Substitutions in an antibody Fv against a histidine phosphatase family protein

The target was a histidine phosphatase family protein from a Saprospiraceae bacterium.

Target sequence: MVQQKEIFFIRHAKSDWSEPGMRDFERPLNGRGNKDASSIGEFLKSKIKVPYYIYCSSSQRTRETCQHFVKIWNTDSDAINFEDSLYHGSLADFKSSIRSTNDEFHHIVLIAHNPTMDELVRMLTKYAIYDMPTCGVIQTTYRLNSWRDFDFQYLNFVDRYVPKEI

Starting antibody Fv, numbered sequentially along each chain: VH: EVQLQESGPGLVQPSQSLSITCTVSGFSLTTSEIHWVRQSPGKGLEWLGVIYHDGKTYYNAAFISRLSISKDNSKSQVFFKMNSLQTNDTAIYFCVRDEPIFSSLYYWGQGTLVTVSA VL: DVLMTQTPLSLPVSLGDQASISCRSSQTLENSFGDILLEWYLQKPGQSPKLLIYKNSNRASGVPDRFSGSGSGTDFTLKISRVEAADLGVYYCFQSFKGPFTFGGGTKLEIK

Computed backbone of the complex, before any changes:
């Protein structure tokens, strides 16, 4: 029996703009961002199934978002990859990461940035949804058996979750 | 091949405005931060400000009243303007691309000398 | 503003000597993941500054292993184990933790 593979695409939580002069790569979450990341982490706990694998952009705000999830889900450090190419990465960069995943992992979590998340949700919903807010989640199912054959055309949109609506 | 090249006026009279264009290649301004740094005999290296990938700016407080940074993503150009120049603004002016993975000022232009003299 | 105080101002050496340059910040430069956002640059005459060390202790690409950065809190050191002629110039420390970003005053490494 072939289990359905799933991918959760997550835009990082709200970043802090109150501290002037910070490099964008080093920009941390603000108070609302930390709250939202925790709330989304708790919400997703029942939806994300072991074994899962996490790809996360290496910027401060994505790492902080991921840290909330890792703590709540009690994620093994071997199941996380912080990738420089996901910092303002394109859909091609997302595809590269996903294709490298061992097929033993049925769930993938990918934490990254706009505008690529907006582009993704528009593509997957045929413009029924235009925007991904901070800490928004796109849940998808993958129709093929192996991650190495991944392309976005083989994803089915399941739902979008946002902090204010959970 | 990441490259940055500054183009400035060379000589400016006191009280006038300085305009420098930084032309970049090998990367996109829509995913990069561009910093401005100057070097003078009196004050060494001074960080002046930054324009973020989304067009927001942050300026060193010492220059904020007279500094403006802008860009044109489609032309791969960043524009530096500083008003009310004085002789102590004589310096080499650099545009510098951030390397986010190293968290550093990694890619420097060659600099352009600006002399403020009557 | 974060003040970066660099000593000495001038460091005369003989080729082959060990050199040590000190940089002190007016506050900690450490982010929540333990990264120390302190950098070292070398500027040779007529050239733009070149990155030597990022995040306090990591050598940039192509930088020889005779260069090492260390320190914690507010006190940081650049060491050169055996000075070569190519190492002569002005060394700057730099912080990118808090805007406005600031440089040290520089240390000129020169022959005795």
């Amino acid at each position: 029996m072939v289990q359905q593979k799933e991918i959760f695409f997550i835009r990082h939580a709200k970043s802090d703009w109150s501290e002037p002069g910070m490099r964008d790569f080093e920009r941390p979450l603000n108070g609302r961002g930390n709250k939202d990341a925790s709330s989304i982490g708790e919400f997703l706990k029942s939806k994300i199934k072991v074994p899962y694998y996490i790809y996360c952009s290496s910027s401060q705000r994505t790492r902080e978002t991921c840290q909330h999830f890792v703590k709540i889900w009690n994620t093994d450090s071997d199941a996380i990859n912080f990738e420089d190419s996901l910092y303002h990465g394109s859909l091609a960069d997302f595809k590269s990461s996903i294709r490298s995943t061992n097929d033993e992992f049925h769930h993938i979590v990918l934490i990254a940035h706009n505008p690529t998340m907006d582009e993704l949700v528009r593509m997957l919903t045929k413009y029924a949804i235009y925007d991904m807010p901070t800490c928004g989640v796109i849940q998808t199912t993958y129709r093929l058996n192996s991650w190495r054959d991944f392309d976005f055309q083989y994803l089915n949109f399941v739902d979008r979750y946002v902090p204010k609506e959970i | 091949e990441v490259q940055l090249q500054e183009s400035g006026p060379g000589l400016v009279q006191p009280s006038q405005s300085l305009s420098i264009t930084c032309t970049v290649s090998g990367f996109s301004l829509t995913t990069s931060e561009i910093h401005w740094v100057r070097q003078s005999p009196g004050k060494g290296l001074e960080w002046l400000g930054v324009i973020y990938h989304d067009g927001k700016t942050y300026y060193n407080a010492a220059f904020i009243s007279r500094l403006s940074i802008s860009k044109d993503n489609s032309k791969s150009q960043v524009f530096f303007k500083m008003n009310s120049l004085q002789t102590n603004d004589t310096a080499i002016y650099f545009c510098v691309r951030d390397e986010p993975i190293f968290s550093s000022l990694y890619y420097w232009g060659q600099g352009t000398l600006v002399t403020v003299s009557a | 503003d974060v003040l970066m105080t660099q000593t000495p101002l001038s460091l005369p050496v003989s080729l082959g000597d060990q050199a040590s340059i000190s940089c002190r910040s007016s506050q900690t430069l450490e982010n929540s993941f333990g990264d120390i956002l302190l950098e070292w640059y070398l500027q040779k005459p007529g050239q733009s500054p070149k990155l030597l060390i990022y995040k306090n202790s990591n050598r940039a690409s192509g930088v020889p292993d005779r260069f090492s950065g260390s320190g914690s809190g507010t006190d940081f050191t650049l060491k050169i184990s055996r000075v070569e002629a190519a190492d002569l110039g002005v060394y700057y420390c730099f912080q990118s933790f808090k805007g406005p970003f600031t440089f040290g005053g520089g240390t000129k490494l020169e022959i005795k």

All structures and outcomes described here were predicted by computation, and none was measured.

Round 1 put phenylalanine in place of both heavy-chain Tyr58, which rested against target Pro20 and Gly21, and light-chain Leu37, which lay against target Glu26. Predicted binding was greatly reduced, and the starting design remained the current lead. The variant could not be placed reliably on the target, so its contacts were unknown. A rigid ring may have been too bulky beside Glu26, but neither substitution was tested alone.

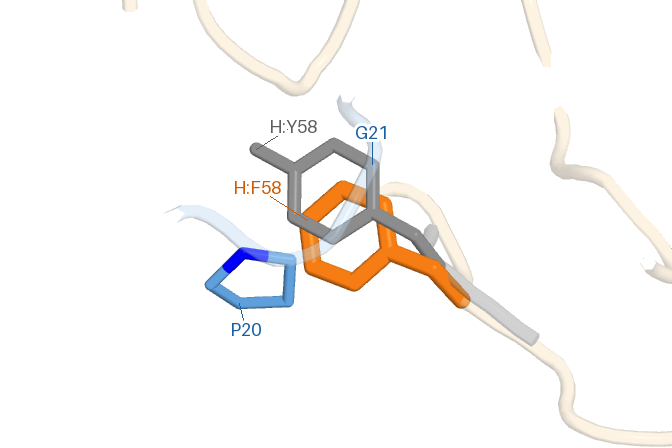
Phenylalanine in place of heavy-chain Tyr58, with the old side chain gray, the new one orange, and target Pro20 and Gly21 blue. Each close-up shows one of several predicted models, with close polar atoms joined by dashes; some don't hold up in repeat predictions, and the text doesn't count them.

Round 2 tried glycine in place of light-chain Ser32 and isoleucine in place of light-chain Gly99. The serine hydrogen-bonded to target Gln60 and Glu64, while the glycine only grazed target Pro20 and Gly21. The calculation strongly disfavored the pair and gave no dependable binding arrangement. Losing the serine hydroxyl probably cost its hydrogen bonds, and a branched side chain at position 99 may have crowded the target loop.

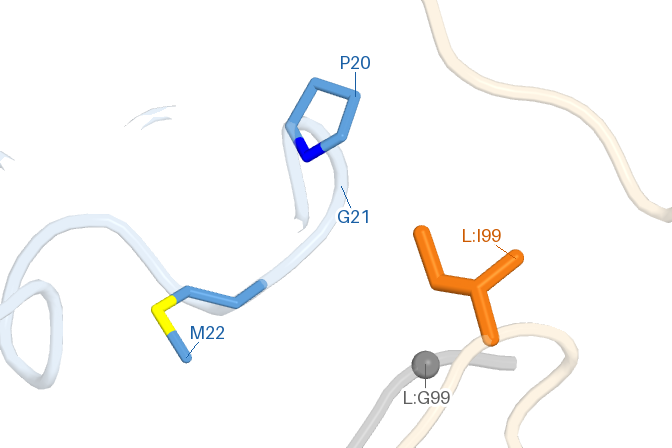
Isoleucine in place of light-chain Gly99, shown with target Pro20, Gly21 and Met22.

In round 3, glutamate went in place of heavy-chain Tyr58, the ring against target Pro20 and Gly21, and tyrosine in place of light-chain Glu39, which had no consistent contact with the target. This variant was expected to be a much weaker binder. Its position on the target was uncertain. A charged carboxylate is plausibly a poor replacement for a ring lying against proline, though the tyrosine could also have disturbed the antibody's own packing.

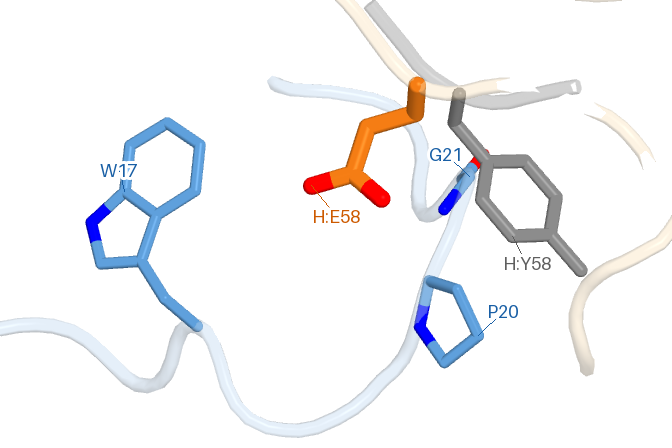
Glutamate in place of heavy-chain Tyr58, shown with target Trp17, Pro20 and Gly21.

Round 4 combined valine in place of heavy-chain Ile101, arginine in place of light-chain Lys98 and lysine in place of light-chain Gly99. The isoleucine sat against target Phe25 and Asp84, Lys98 brushed target Glu19, and Gly99 brushed target Pro20 and Gly21. The set was predicted to be highly damaging. No trustworthy complex emerged to explain why, although this was again a design that gave up the small, flexible glycine at position 99.

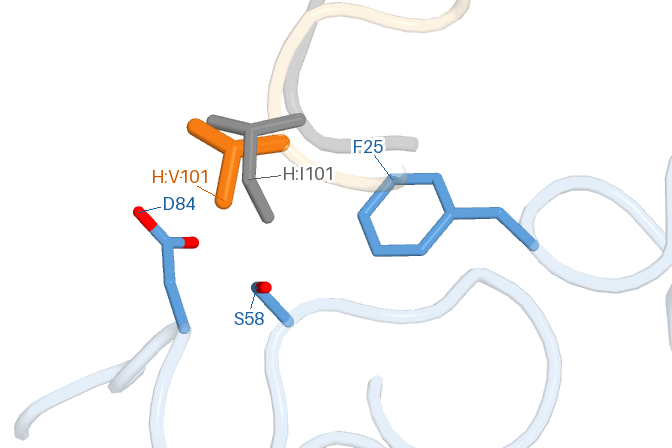
Valine in place of heavy-chain Ile101, shown with target Phe25, Ser58 and Asp84.

Round 5 introduced histidine in place of heavy-chain Glu33, which lay against the like-charged target Asp24, and aspartate in place of light-chain Glu39, which made no lasting target contact. Predicted binding fell sharply, and the bound arrangement was unresolved. Removing an apparent charge repulsion therefore guaranteed nothing. Either glutamate may have helped to shape the binding loops.

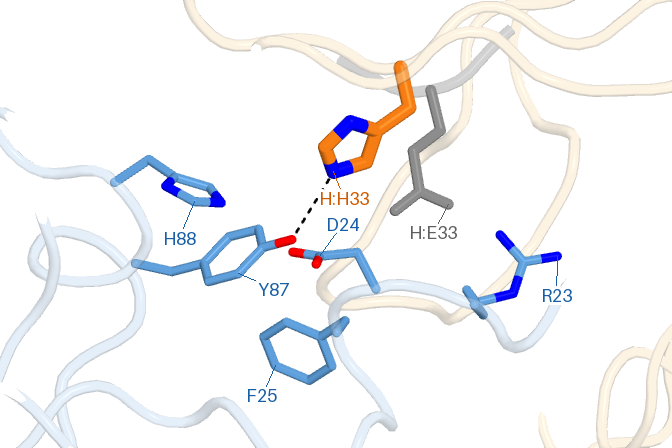
Histidine in place of heavy-chain Glu33, shown with target Arg23, Asp24, Phe25, Tyr87 and His88.

Round 6 put arginine in place of heavy-chain Tyr52, glutamine in place of heavy-chain Leu105 and asparagine in place of light-chain Lys98. The tyrosine hydrogen-bonded to the backbone of target Met22, while the leucine and lysine made glancing contact with target Arg23 and Glu19, respectively. The variant was expected to be a weaker binder than the current lead. Its contacts could not be assigned, but loss of the tyrosine's hydrogen bond was one possible cause.

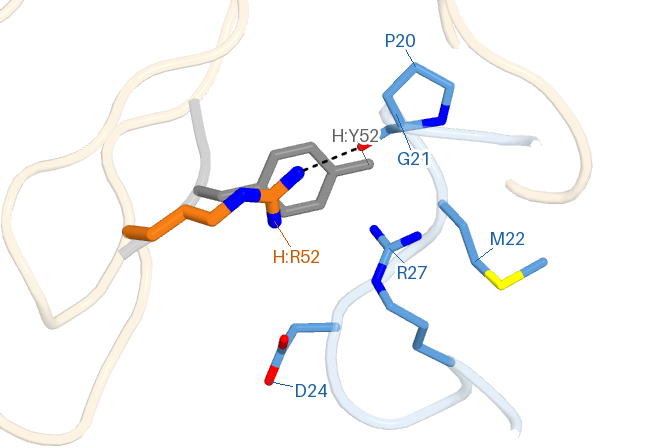
Arginine in place of heavy-chain Tyr52, shown with target Pro20, Gly21, Met22, Asp24 and Arg27.

Round 7 tried valine in place of heavy-chain Tyr52, the partner of the target Met22 backbone. With it came proline in place of light-chain Phe33, which covered target Gln60, Arg63, Glu64 and Gln67, and alanine in place of light-chain Leu37, which met target Glu26. The combination was heavily disfavored by the calculation, leaving the starting design as the current lead. No reliable complex was obtained. Each replacement was smaller, so the antibody probably lost contact surface in several places at once.

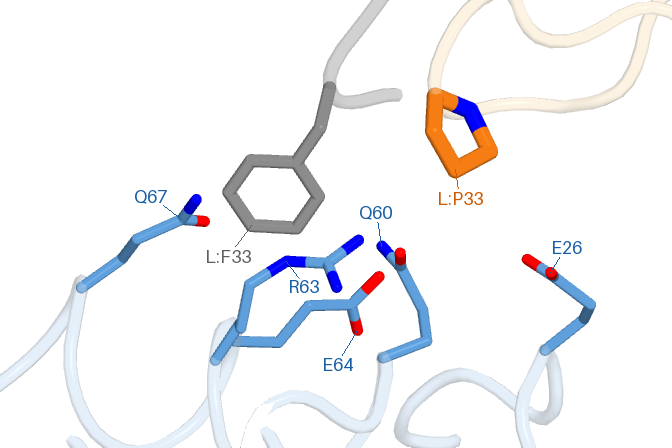
Proline in place of light-chain Phe33, shown with target Glu26, Gln60, Arg63, Glu64 and Gln67.

Round 8 changed the third heavy-chain binding loop, with serine in place of Phe102 and glycine in place of Ser103. The phenylalanine had no regular partner on the target, whereas Ser103 hydrogen-bonded to target Glu26 and, through its backbone, to target Arg23. Predicted binding was improved, and this design became the current lead. Ser102 still made no consistent contact and Gly103 only skimmed Arg23, but neighboring heavy-chain Ser104 now lay against Arg23 and formed a new hydrogen bond with it. The smaller residues may together have let the loop settle around the arginine, outweighing the bonds given up.

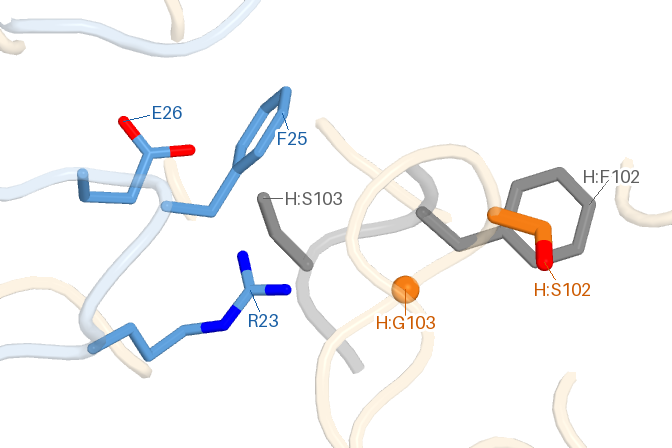
Serine in place of heavy-chain Phe102 and glycine in place of heavy-chain Ser103, shown with target Arg23, Phe25 and Glu26.

Round 9 made three heavy-chain substitutions: tyrosine in place of His53, phenylalanine in place of Tyr58 and glycine in place of Ile101. In the current lead, His53 touched target His88, Tyr58 met target Pro20 and Gly21, and Ile101 leaned on target Asp84. The set was predicted to be advantageous and was carried forward. Tyr53 reached target Asp24 as well as His88, Phe58 kept the old ring's contacts, and Gly101 lightly touched target Arg23, Phe25 and Asp84. Heavy-chain Glu33 gained a hydrogen bond to the Asp24 backbone, and the backbone of heavy-chain Ser102 gained one to Arg23. A more pliable loop or the larger ring at position 53 could have helped. The presence of Phe58 here also suggested that the light-chain substitution was the likelier problem in round 1.

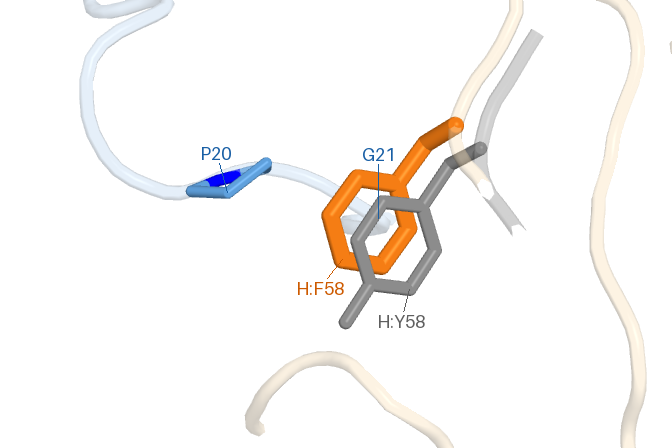
Phenylalanine in place of heavy-chain Tyr58, shown with target Pro20 and Gly21.

Round 10 brought methionine in place of heavy-chain Phe58, isoleucine in place of light-chain Lys55 and lysine in place of light-chain Gly99. Phe58 rested on target Pro20 and Gly21, and Gly99 grazed these and target Glu19. Lys55 by now formed a salt bridge with target Glu26, though it also sat near the positive target Arg63. Predicted binding was far lower than for the current lead, and the antibody could not be positioned with confidence. Isoleucine cannot make a salt bridge, and losing the ring or the glycine may have added to the cost.

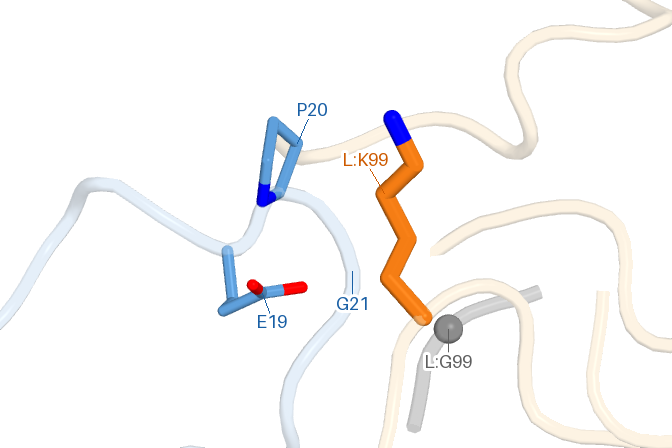
Lysine in place of light-chain Gly99, shown with target Glu19, Pro20 and Gly21.

Round 11 put proline in place of heavy-chain Gly103 and aspartate in place of light-chain Ser96, both of which had only marginal contact with target Arg23. The calculation strongly disfavored this design. Asp96 did press against Arg23 and form a salt bridge, while Pro103 stayed in light contact. On the heavy chain, however, Glu33 lost its hydrogen bond to the target Asp24 backbone, Pro100 lost its packing against target Phe25, and Ser102 lost its backbone bond to Arg23. The rigid proline or the new charge may have shifted the fit around the arginine, costing more than the salt bridge returned.

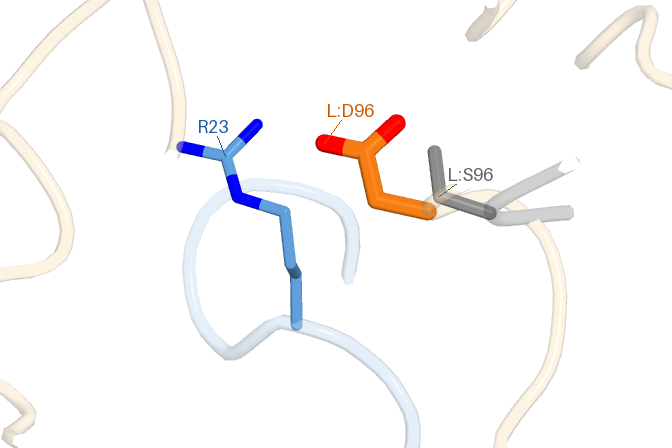
Aspartate in place of light-chain Ser96, shown with target Arg23.

Round 12 tried arginine in place of heavy-chain Tyr53, which touched target Asp24 and His88, and glutamate in place of light-chain Asp35, which formed a salt bridge with target Arg63 near the like-charged target Glu26. The result was expected to be a much stronger binder and became the current lead. Arg53 both lay against His88 and hydrogen-bonded to it, while Glu35 kept the same charged neighbors as the aspartate. Light-chain Asn31 gained packing against target Gln60, and light-chain Phe101 lost its packing against target Gly21. The arginine's hydrogen bond and the glutamate's longer reach were both plausible contributors, but their shares could not be separated.

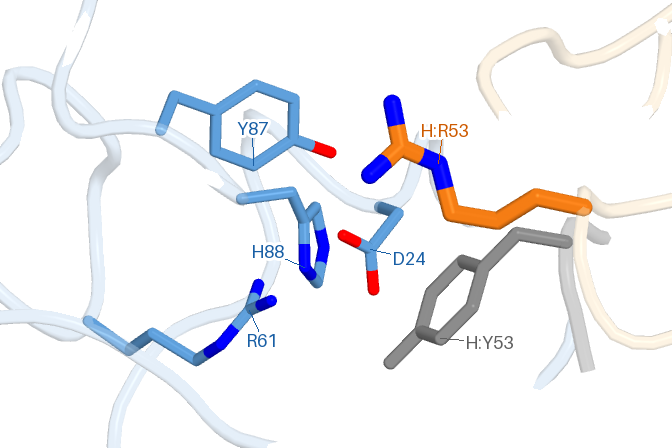
Arginine in place of heavy-chain Tyr53, shown with target Asp24, Arg61, Tyr87 and His88.

Round 13 combined phenylalanine in place of heavy-chain Tyr52, methionine in place of heavy-chain Asp98 and tyrosine in place of light-chain Phe33. Tyr52 hydrogen-bonded to the target backbone at Pro20 and Met22, Asp98 formed a salt bridge with target Arg23, and Phe33 lay along the target helix from Gln60 to Gln67. Together these were predicted to be severely damaging. The modelled complex was too uncertain to read, but removing both the hydroxyl and the carboxylate that held the target loop was a likely cause.

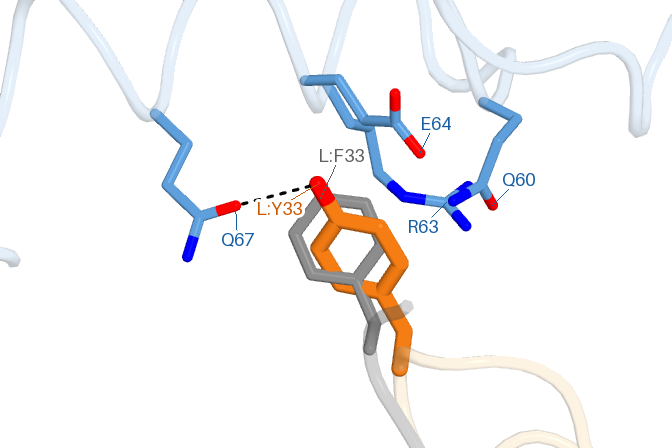
Tyrosine in place of light-chain Phe33, shown with target Gln60, Arg63, Glu64 and Gln67.

Round 14 put tyrosine back in place of heavy-chain Phe58, beside target Pro20 and Gly21. It also put asparagine in place of light-chain Phe33, on the target helix, and alanine in place of light-chain Ser96, at the edge of target Arg23. Predicted binding was reduced, so the current lead stood. Tyr58 kept the same contacts, but Asn33 only brushed target Gln60, Arg63, Glu64 and Gln67, and Ala96 had no consistent partner. Light-chain Asn31 also lost its hydrogen bond and packing with Gln60. This pointed to a looser hold on the helix without the aromatic ring, although that substitution was not isolated.

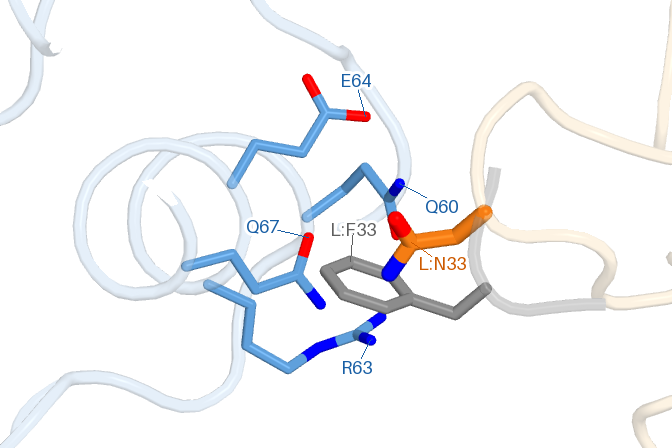
Asparagine in place of light-chain Phe33, shown with target Gln60, Arg63, Glu64 and Gln67.

Round 15 introduced leucine in place of heavy-chain Phe58, which met target Pro20 and Gly21, and tyrosine in place of heavy-chain Pro100, which nestled against target Phe25 and Tyr87. This design was expected to be a far weaker binder. Tyr100 kept the proline's partners, and Leu58 traded Pro20 for target Trp17. Heavy-chain Trp47 gained contact with Gly21, and heavy-chain Tyr52 with target Trp17 and Asp24. Yet Tyr52 lost its hydrogen bond to Pro20, heavy-chain Glu99 its backbone bond to target Arg23, and light-chain Lys55 its salt bridge to target Glu26. The extra packing apparently did not repay the lost polar contacts.

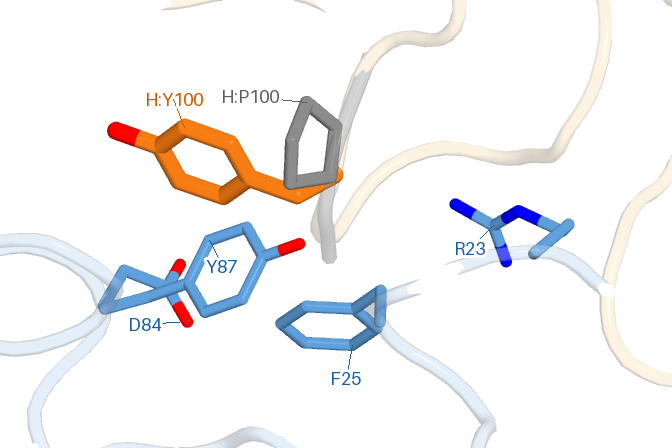
Tyrosine in place of heavy-chain Pro100, shown with target Arg23, Phe25, Asp84 and Tyr87.

The best design overall came from round 12, with predicted binding greatly improved over the start. It carried heavy-chain Arg53, Phe58, Gly101, Ser102 and Gly103, together with light-chain Glu35.

Final sequence: VH: EVQLQESGPGLVQPSQSLSITCTVSGFSLTTSEIHWVRQSPGKGLEWLGVIYRDGKTFYNAAFISRLSISKDNSKSQVFFKMNSLQTNDTAIYFCVRDEPGSGSLYYWGQGTLVTVSA VL: DVLMTQTPLSLPVSLGDQASISCRSSQTLENSFGEILLEWYLQKPGQSPKLLIYKNSNRASGVPDRFSGSGSGTDFTLKISRVEAADLGVYYCFQSFKGPFTFGGGTKLEIK

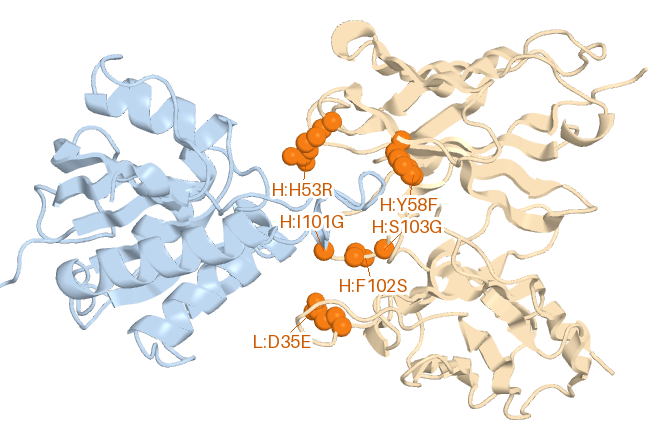
The whole final complex, with the target pale blue, the antibody pale orange, and side chains that differ from the start as orange spheres.

The predictions favored a binder that surrounded target Arg23, using an acid at heavy-chain position 98, hydrogen bonds from heavy-chain Ser104 and the Glu99 backbone, and the ring of light-chain Phe101. Small, flexible residues at heavy-chain positions 101 to 103 suited this arrangement, with compact heavy-chain Pro100 against target Phe25 and Tyr87. Elsewhere on the heavy chain, the favored design used Tyr52 and Glu33 to hydrogen-bond to the target backbone, an aromatic ring at position 58 against target Pro20 and Gly21, and arginine at position 53 to reach target His88.

On the light chain, the predictions favored Phe33 across the target helix, polar Asn31 and Ser32 beside it, an acid at position 35 for target Arg63, and Leu37 and Lys55 at target Glu26. They disfavored designs that removed these rings or polar partners, enlarged light-chain Gly99, replaced light-chain Glu39, or gained a new contact at the expense of the network around target Arg23. Because every round changed several residues, these preferences were firmer for the combinations than for any single position.